Scientist: What sort of surface does this binder cover?

Colleague: A patch of strands and loops, with a little helix, on a cysteine-rich transmembrane CYSTM domain-containing protein from Sordariomycetes. All the structures and binding outcomes we discuss are computed, not measured.

Scientist: The target sequence is: MCNTISYKLPCEHVQAQTSYCSKAPPPSKKDPSSRKTCRNVTQQNIPYPPPPGYDQRPLPKCPLASCPYEARNRCWNCCWCGKGWNDGGRCSCVMIIDGNEYRCEHICCSTCTAAIDG

The starting design, a 64-residue minibinder, is: SKRKEFLKKVMKVKEFMKKNYNREKERLKNEGYSKKEQKELMKEYLRDQKAHFKRIVREIKAKQ

Modelled complex:
């Protein structure tokens, strides 16, 4: 039985990993990366942070070429609140506005900057 | 009144957002982006600001 596990990444994107059983067709010579599953596939969706037993170390790279979080080497300055050195996909700043606390929660985007050159 | 307190909090959030907008505008100018690039980046920034504003206003209402 083939199995697909979809991991939610810190950048809010999804990485899918498929394990192929003995009944799955062999990889195509023309396109080996596009292997098909057998007709019996189980599906798991793993949230972020993952529960025990589903940790991925090191964290897998986001499959989206345009991912802003990966483009900033997973260390970024938030364009919304100004907090530097974010290492998660969401800004962790707690903003204080006139004595009231509001979480920033900005998701790394194209106007955010890298905290580290390269 | 609760309505007056709500509007006061919304006003303070708007003031914070205006400050952030001006900071980002100056940052793009100082980092040497072309005027076309500045326009497109600030358009995206404003879109994100509007989404954050709506979220924070909902949080303020929920706490009233």
């Amino acid at each position: 039985m083939c199995n697909t596990i979809s991991y939610k990444l810190p950048c809010e994107h999804v990485q899918a990993q498929t394990s192929y059983c003995s009944k799955a067709p062999p990889p195509s010579k023309k396109d080996p990366s596009s292997r098909k599953t057998c007709r019996n596939v189980t599906q798991q969706n793993i949230p972020y942070p993952p529960p025990p037993g589903y940790d991925q170390r090191p964290l897998p790279k986001c499959p989206l070429a345009s991912c802003p979080y990966e483009a900033r080497n997973r260390c970024w300055n938030c364009c919304w609140c100004g907090k530097g050195w974010n290492d998660g996909g969401r800004c962790s700043c707690v903003m204080i506005i006139d004595g009231n606390e509001y979480r920033c929660e900005h998701i790394c985007c194209s106007t955010c900057t890298a905290a580290i050159d390269g | 009144s609760k309505r007056k307190e709500f509007l006061k909090k919304v006003m303070k959030v708007k003031e914070f957002m205006k400050k952030n907008y001006n900071r980002e505008k100056e940052r793009l100018k100082n980092e040497g982006y072309s005027k076309k690039e500045q326009k497109e980046l600030m358009k995206e920034y404003l879109r994100d600001q509007k989404a954050h504003f709506k979220r924070i206003v909902r949080e303020i209402k929920a706490k009233q």

Is the interaction likely to be reinforced by N20S with I60W?

Colleague: No, likely undermined. These shorten a polar side chain in the binder's first helix and add a bulky ring to its second. Neither the starting design nor this one can be placed reliably on the target, so contacts offer no explanation.

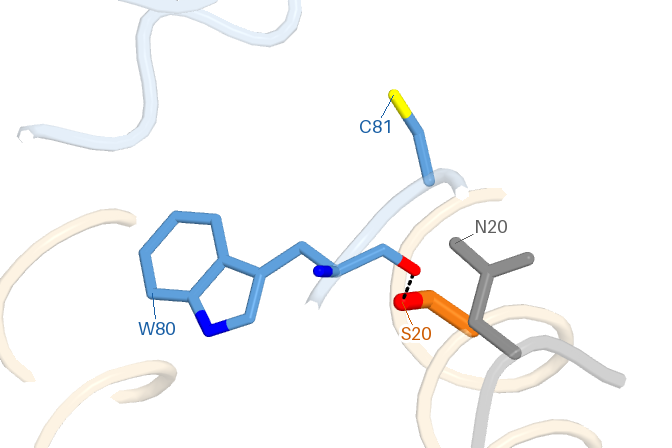
N20S near the target's Trp80 and Cys81, with the old side chain gray, the new one orange and target residues blue. Dashes in these pictures mark polar contacts in a single prediction; some don't hold up in repeat predictions, and the text doesn't count them.

Scientist: Do K8R and Q49K together make a stronger binder than the running best, or a weaker one?

Colleague: A weaker one, by prediction. K8R keeps a positive charge in the first helix and Q49K adds one to the second. The binding position remains uncertain.

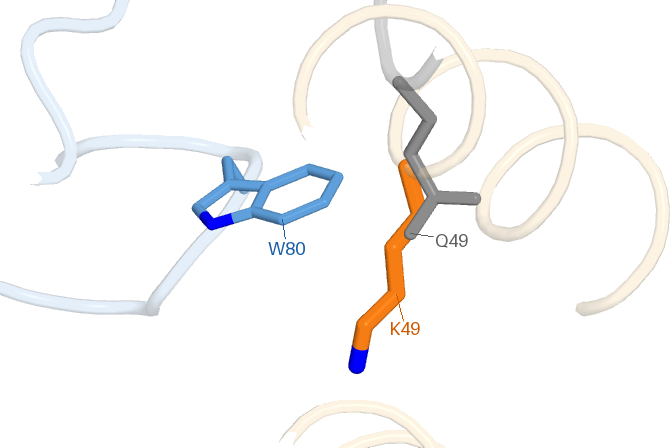
Q49K near the target's Trp80.

Scientist: Assuming a design with K8N, K12S and N20W were built, would it beat the running best?

Colleague: Probably not; it is predicted to fall short. The first helix loses two lysines and gains a large aromatic group, again without settling on the target.

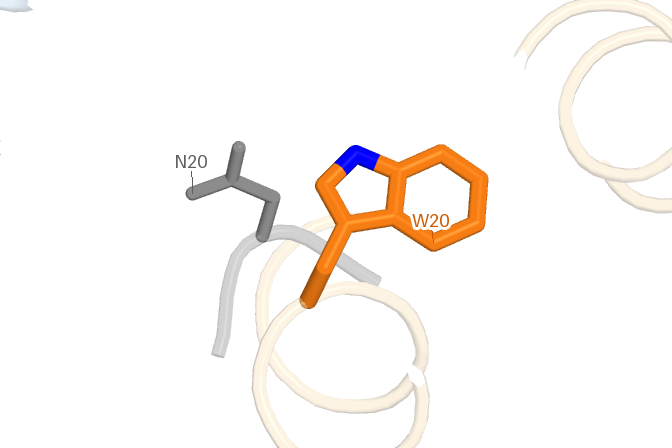
N20W, with the old binder laid onto the new pose and no target residue near enough to draw.

Scientist: Are F16S and R23Q likely to strengthen the interaction?

Colleague: No, they likely weaken it. They strip a ring and a charge from the first helix, but there are no dependable contacts to compare. We keep the starting design.

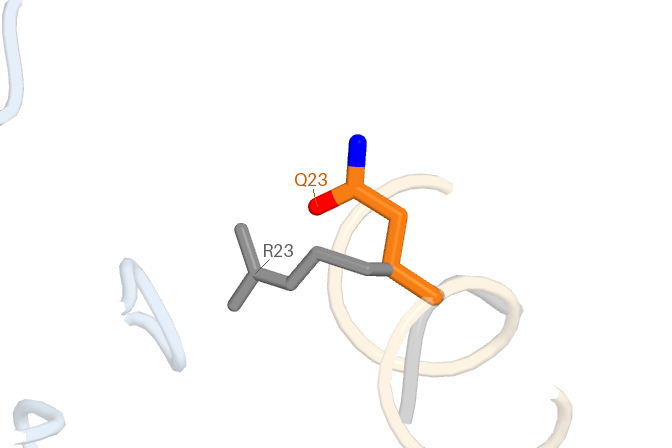
R23Q, with the old binder laid onto the new pose and no target residue within drawing range.

Scientist: Which describes the design with R27K and Q49M, stronger or weaker?

Colleague: Stronger, as predicted, and it becomes the running best. A defined complex now appears. Met49, in the binder's second helix, rests against the target's Trp80, while Lys27 in the first makes no consistent contact. Methionine's flexible, nonpolar chain suits an indole ring, which may explain why it fares better than lysine did here, though neither was tried alone.

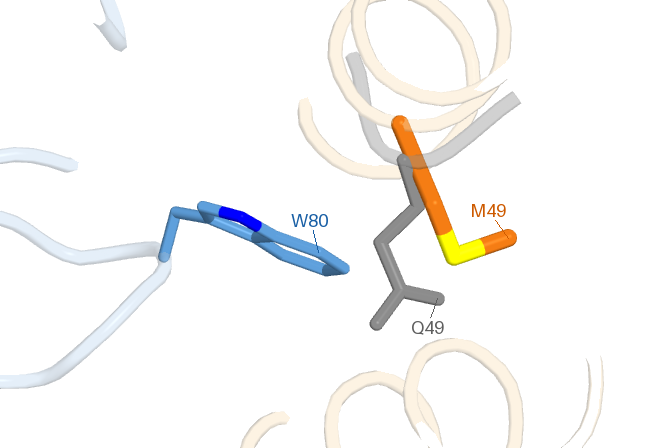
Q49M beside the target's Trp80.

Scientist: If we added M17E and E24P, would that beat the running best?

Colleague: It is expected to fall far short. In the binder's first helix, Met17 lay against the target's Trp80 and Glu24 grazed its Cys79. The variant has no reliable placement. A charge beside the ring could be costly, as could a helix-breaking proline.

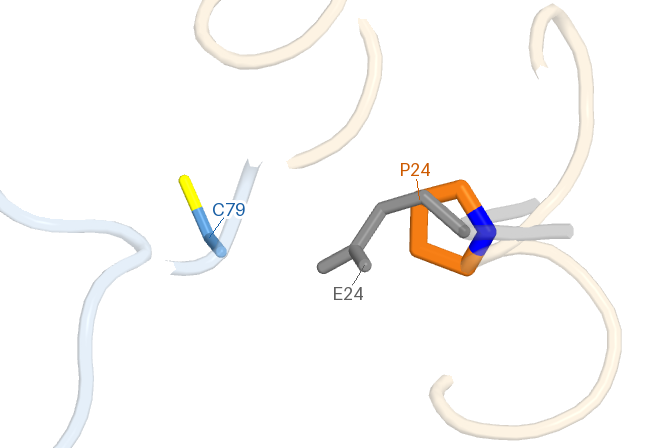
E24P near the target's Cys79, with the variant laid onto the earlier pose.

Scientist: Is binding likely to be reinforced by V13L and K63H?

Colleague: No, likely badly undermined. The binder's Val13, in the first helix, sat against the target's Tyr102, and Lys63, at the end of the second, only brushed the target's Glu101. The complex becomes uncertain, perhaps because leucine is too long for the space valine filled.

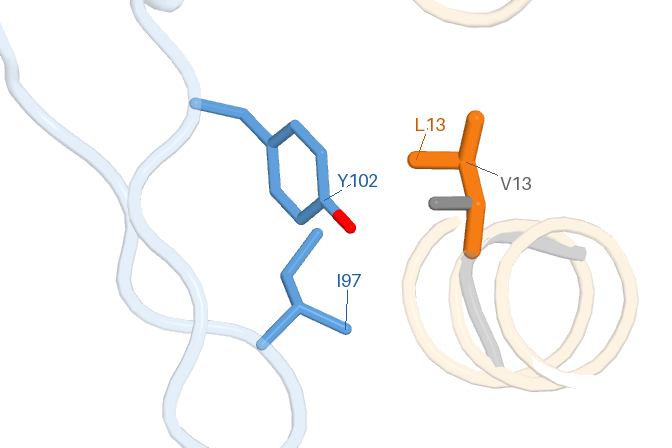
V13L near the target's Ile97 and Tyr102, with the variant laid onto the earlier pose.

Scientist: Stronger or weaker with E24K and L41Y?

Colleague: Much weaker, the prediction says, with no dependable arrangement left. The charge reverses at binder position 24, near the target's Cys79. In the second helix, a broad ring replaces Leu41, which touched the target's Thr111. Either the charge or the bulk could be responsible.

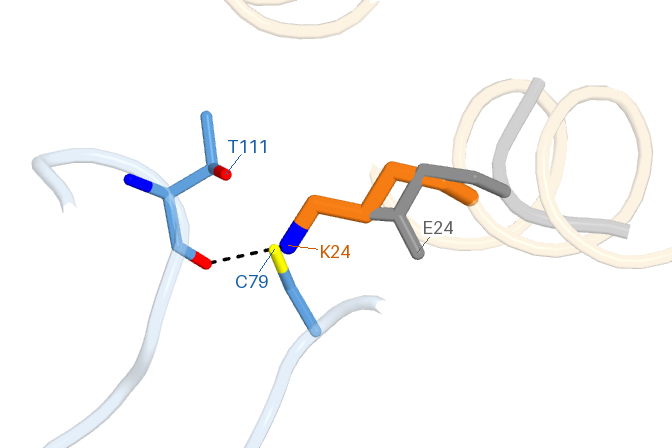
E24K near the target's Cys79 and Thr111.

Scientist: Would a design carrying K8R and I56L outdo the running best?

Colleague: Probably not; its modelled binding is weaker. The binder's Lys8 skimmed the target's Asp98, and Ile56, in the second helix, leaned on the target's Tyr102. Both substitutions are conservative, yet the placement becomes doubtful. Side-chain shape may matter beside that tyrosine, although K8R has appeared in a losing design before.

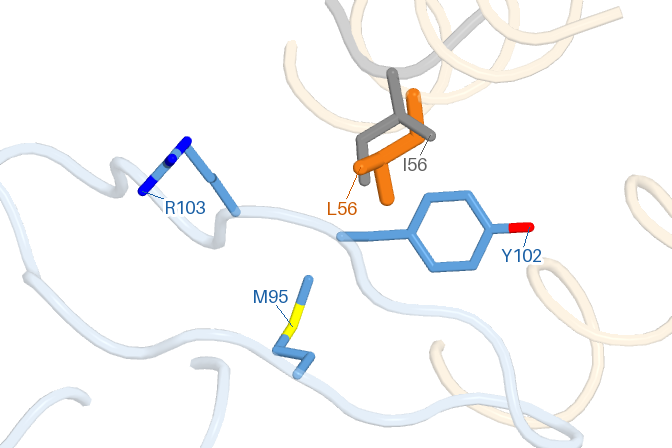
I56L near the target's Met95, Tyr102 and Arg103.

Scientist: Are F16H and Y45V likely to reinforce the interaction?

Colleague: No, they likely undermine it severely. The binder's Phe16 covered the target's Met95 and Ile97, while Tyr45, in the second helix, covered the target's Cys79 and Trp80. No trustworthy complex remains. Valine has far less reach than tyrosine, so it plausibly leaves a gap.

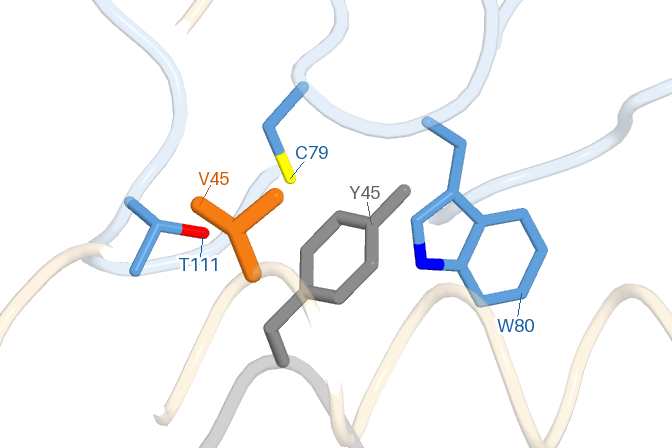
Y45V near the target's Cys79, Trp80 and Thr111.

Scientist: Do F16Q, A51E and H52F give a stronger binder or a weaker one?

Colleague: A stronger one by prediction, and all three carry forward. In the second helix, the binder's His52 touched the target's Trp80 and hydrogen-bonded to its His106. Phe52 gives up that bond and nestles among the target's Trp80, Met95 and Cys104, a nonpolar setting that should suit it.

The binder's Gln16 retains contact with Ile97 but not Met95, so position 16 evidently need not be aromatic. Glu51, like the alanine before it, has no regular partner. The binder's Glu59 also no longer sits close to the like-charged Glu105 of the target. No substitution can take sole credit.

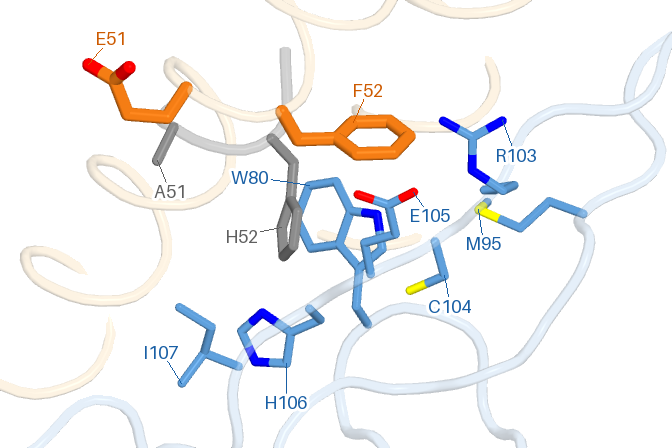
H52F and A51E, with target residues including Trp80, Met95, Cys104 and His106.

Scientist: Built with R23L, D48N and E59T, would it beat the new running best?

Colleague: It is predicted to trail by a long way, with no reliable position on the target. The binder's Arg23 hydrogen-bonded to the backbone of the target's Cys79 and Trp80, which a leucine side chain cannot do. In the second helix, Asp48 lay against the target's His106 and Glu59 had no consistent contact. Losing the arginine's bonds is one plausible cause.

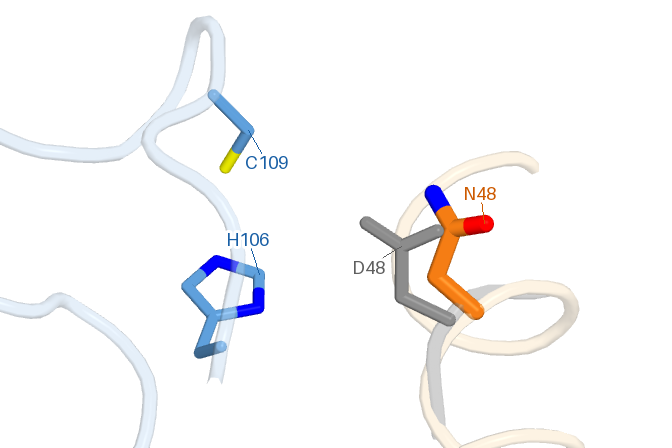
D48N near the target's His106 and Cys109, with the variant laid onto the earlier pose.

Scientist: Is the interaction likely to gain from Q16W, N20M and R55W?

Colleague: No, it likely suffers greatly, and the complex becomes uncertain. The binder's Gln16 touched the target's Ile97, and Asn20 hydrogen-bonded to the backbone of its Trp80. Arg55, in the second helix, bonded to the backbone of the target's Arg103 and Cys104 and lay along Glu105. Tryptophan is probably a poor substitute for that long, charged donor.

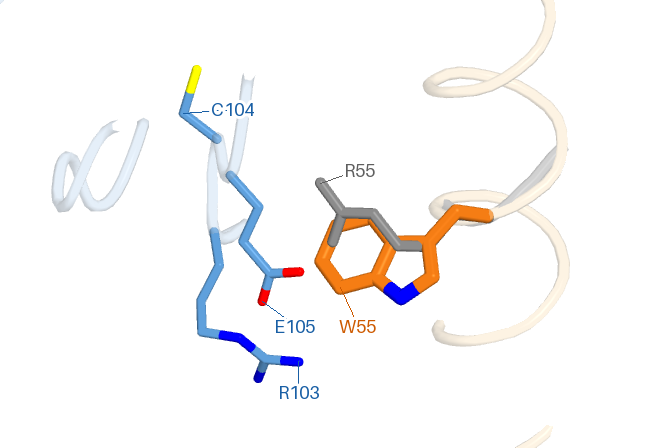
R55W near the target's Arg103, Cys104 and Glu105, with the variant laid onto the earlier pose.

Scientist: What about N20L, K50E and E59Q: stronger or weaker?

Colleague: Far weaker, as computed. The binder shifts. Its Leu20 lacks the asparagine's bond to the target's Trp80 and only grazes Cys81. Position 50, in the second helix, stays unengaged, while Gln59 gains contact with the target's Tyr102 and Arg103, including a backbone hydrogen bond.

The binder's Glu51 and Phe52 reach the target's Trp80 and Cys81, respectively. But its Tyr45 leaves Trp80, and its Arg55 loses the bond to Arg103 and approaches the target's positive Arg90. Those costs appear to outweigh the new contacts.

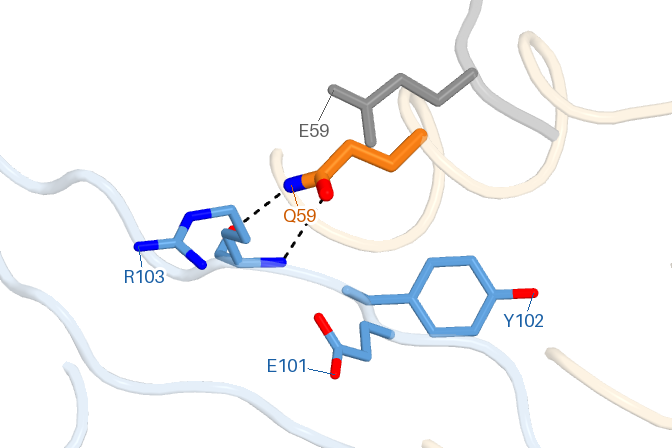
E59Q near the target's Glu101, Tyr102 and Arg103.

Scientist: Would a design with M17H and L41A come out ahead?

Colleague: No, it is expected to lag far behind, with no clear placement. The binder's Met17 has no consistent target contact in the running best, but Leu41 meets the target's Thr111. Both alanine and tyrosine at 41 appear in losing designs, suggesting a preference for a medium-sized nonpolar group, though each came with another substitution.

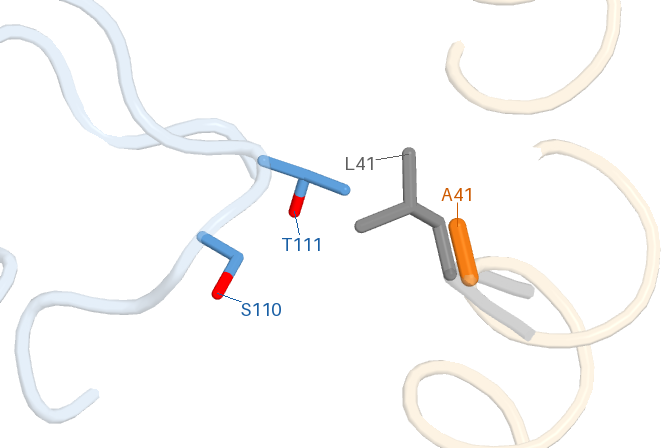
L41A near the target's Ser110 and Thr111, with the variant laid onto the earlier pose.

Scientist: Is binding likely to be reinforced by N20L with E31S?

Colleague: Yes, likely greatly reinforced, and this becomes the running best. The binder's Leu20 trades the backbone hydrogen bond for nonpolar contact with the target's Trp80. Position 31, in the binder's connecting loop, has no steady partner before or after. Binder residues Val13, Leu28 and Leu41 gain contacts with the target's Ile97, Ser110 and Pro68, respectively, while Phe52 loses Cys104.

Leucine suits the tryptophan ring, but N20L also belonged to a much poorer design. Its companions evidently matter, and Ser31 may contribute indirectly.

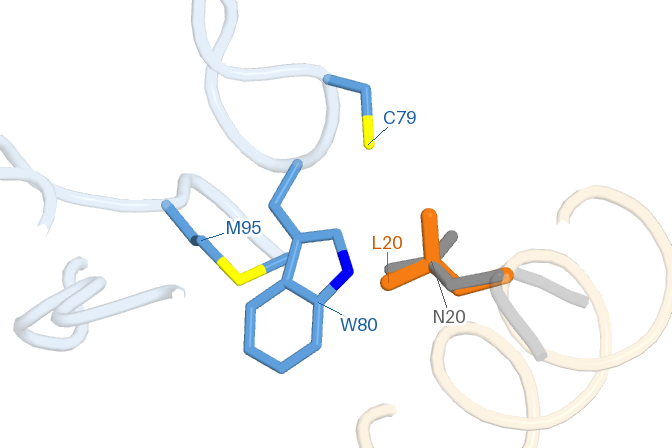
N20L near the target's Cys79, Trp80 and Met95, with the old binder laid onto the new pose.

Scientist: Do E44P and Y45W make it stronger or weaker?

Colleague: Weaker, by prediction. In the binder's second helix, Glu44 hydrogen-bonded to the target's His13, and Pro44 loses that contact. Tyr45 hydrogen-bonded to the target's Trp80 and touched it along with His106 and Cys109, whereas Trp45 keeps only the Trp80 contact.

The binder's Met17, Leu28 and Leu41 pick up contacts, but Arg23 loses the target's Thr111, and Glu24 loses Cys109 and its bond to the Ser110 backbone. Proline may distort the helix, or the larger ring may fit poorly.

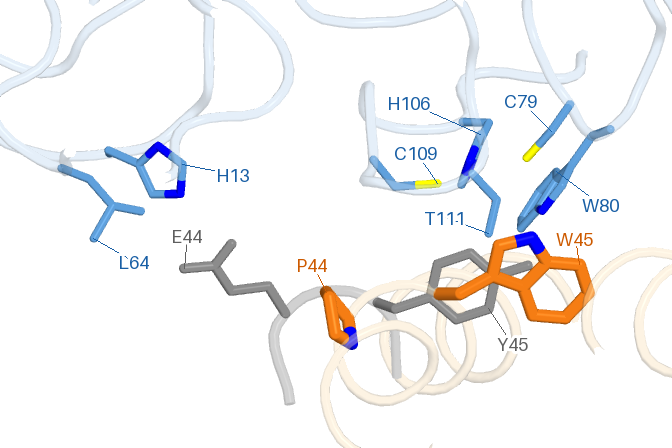
Y45W and E44P, with target residues including His13, Trp80, His106 and Cys109.

Scientist: Assuming a design with E44L and E59H were built, would it beat the running best?

Colleague: Probably not; it is predicted to fall far short. The binder's Leu44 touches the target's Glu12 and Ile107 in place of the bond to His13. His59 meets the target's Asn100 and hydrogen-bonds to Tyr102, but Glu59's salt bridge with the target's Arg103 is gone.

Although the binder's Asp48 gains packing against the target's His106, its Lys12 loses Asp98 and its Val13 loses Ile97 and Tyr102. The new contacts seem poor compensation for what the glutamates held.

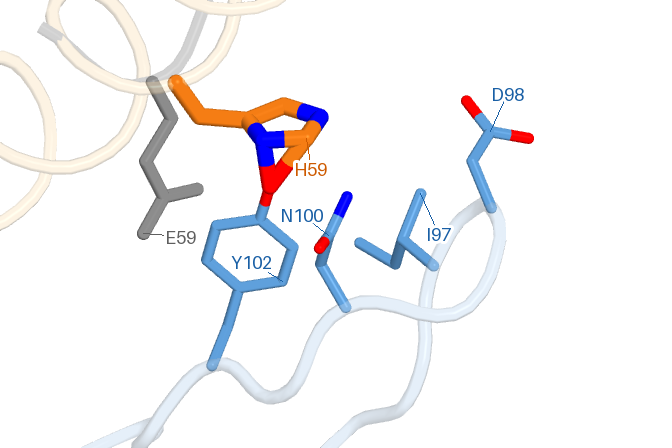
E59H near the target's Ile97, Asp98, Asn100 and Tyr102, with the old binder laid onto the new pose.

Scientist: So which design is best overall?

Colleague: The one combining F16Q, N20L, R27K, E31S, Q49M, A51E and H52F. Its predicted binding is far better than the start's, and its interface is modelled with confidence.

Its sequence is: SKRKEFLKKVMKVKEQMKKLYNREKEKLKNSGYSKKEQKELMKEYLRDMKEFFKRIVREIKAKQ

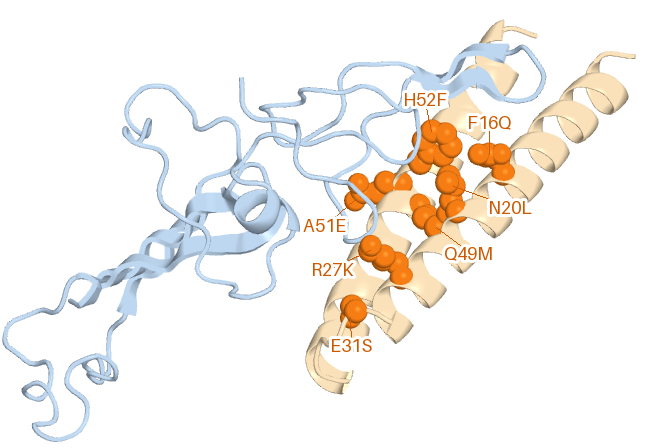
The whole final complex, with the target pale blue, the binder pale orange and side chains that differ from the start as orange spheres.

Scientist: What does this target want from a binder?

Colleague: The predictions favor a largely nonpolar cradle for the target's Trp80, made from the binder's Leu20, Tyr45, Met49 and Phe52, with the tyrosine adding a hydrogen bond. They also favor branched nonpolar groups: binder residues Val13, Ile56 and Ile60 around the target's Tyr102, and Leu41 against its Pro68.

Polar side chains secure the edges. The binder's Arg23 bonds to the target's Cys79 backbone, Glu24 to Ser110 and Thr111, Glu44 to His13, and Asp48 to His106. The binder's Glu51, Arg55 and Glu59 form salt bridges with the target's Arg90, Glu105 and Arg103, respectively.

The predictions argue against prolines in the helices, resizing binder positions 41 and 45, and replacing those charged residues just to gain other contacts. Since substitutions always came in groups, each single-position preference remains an inference.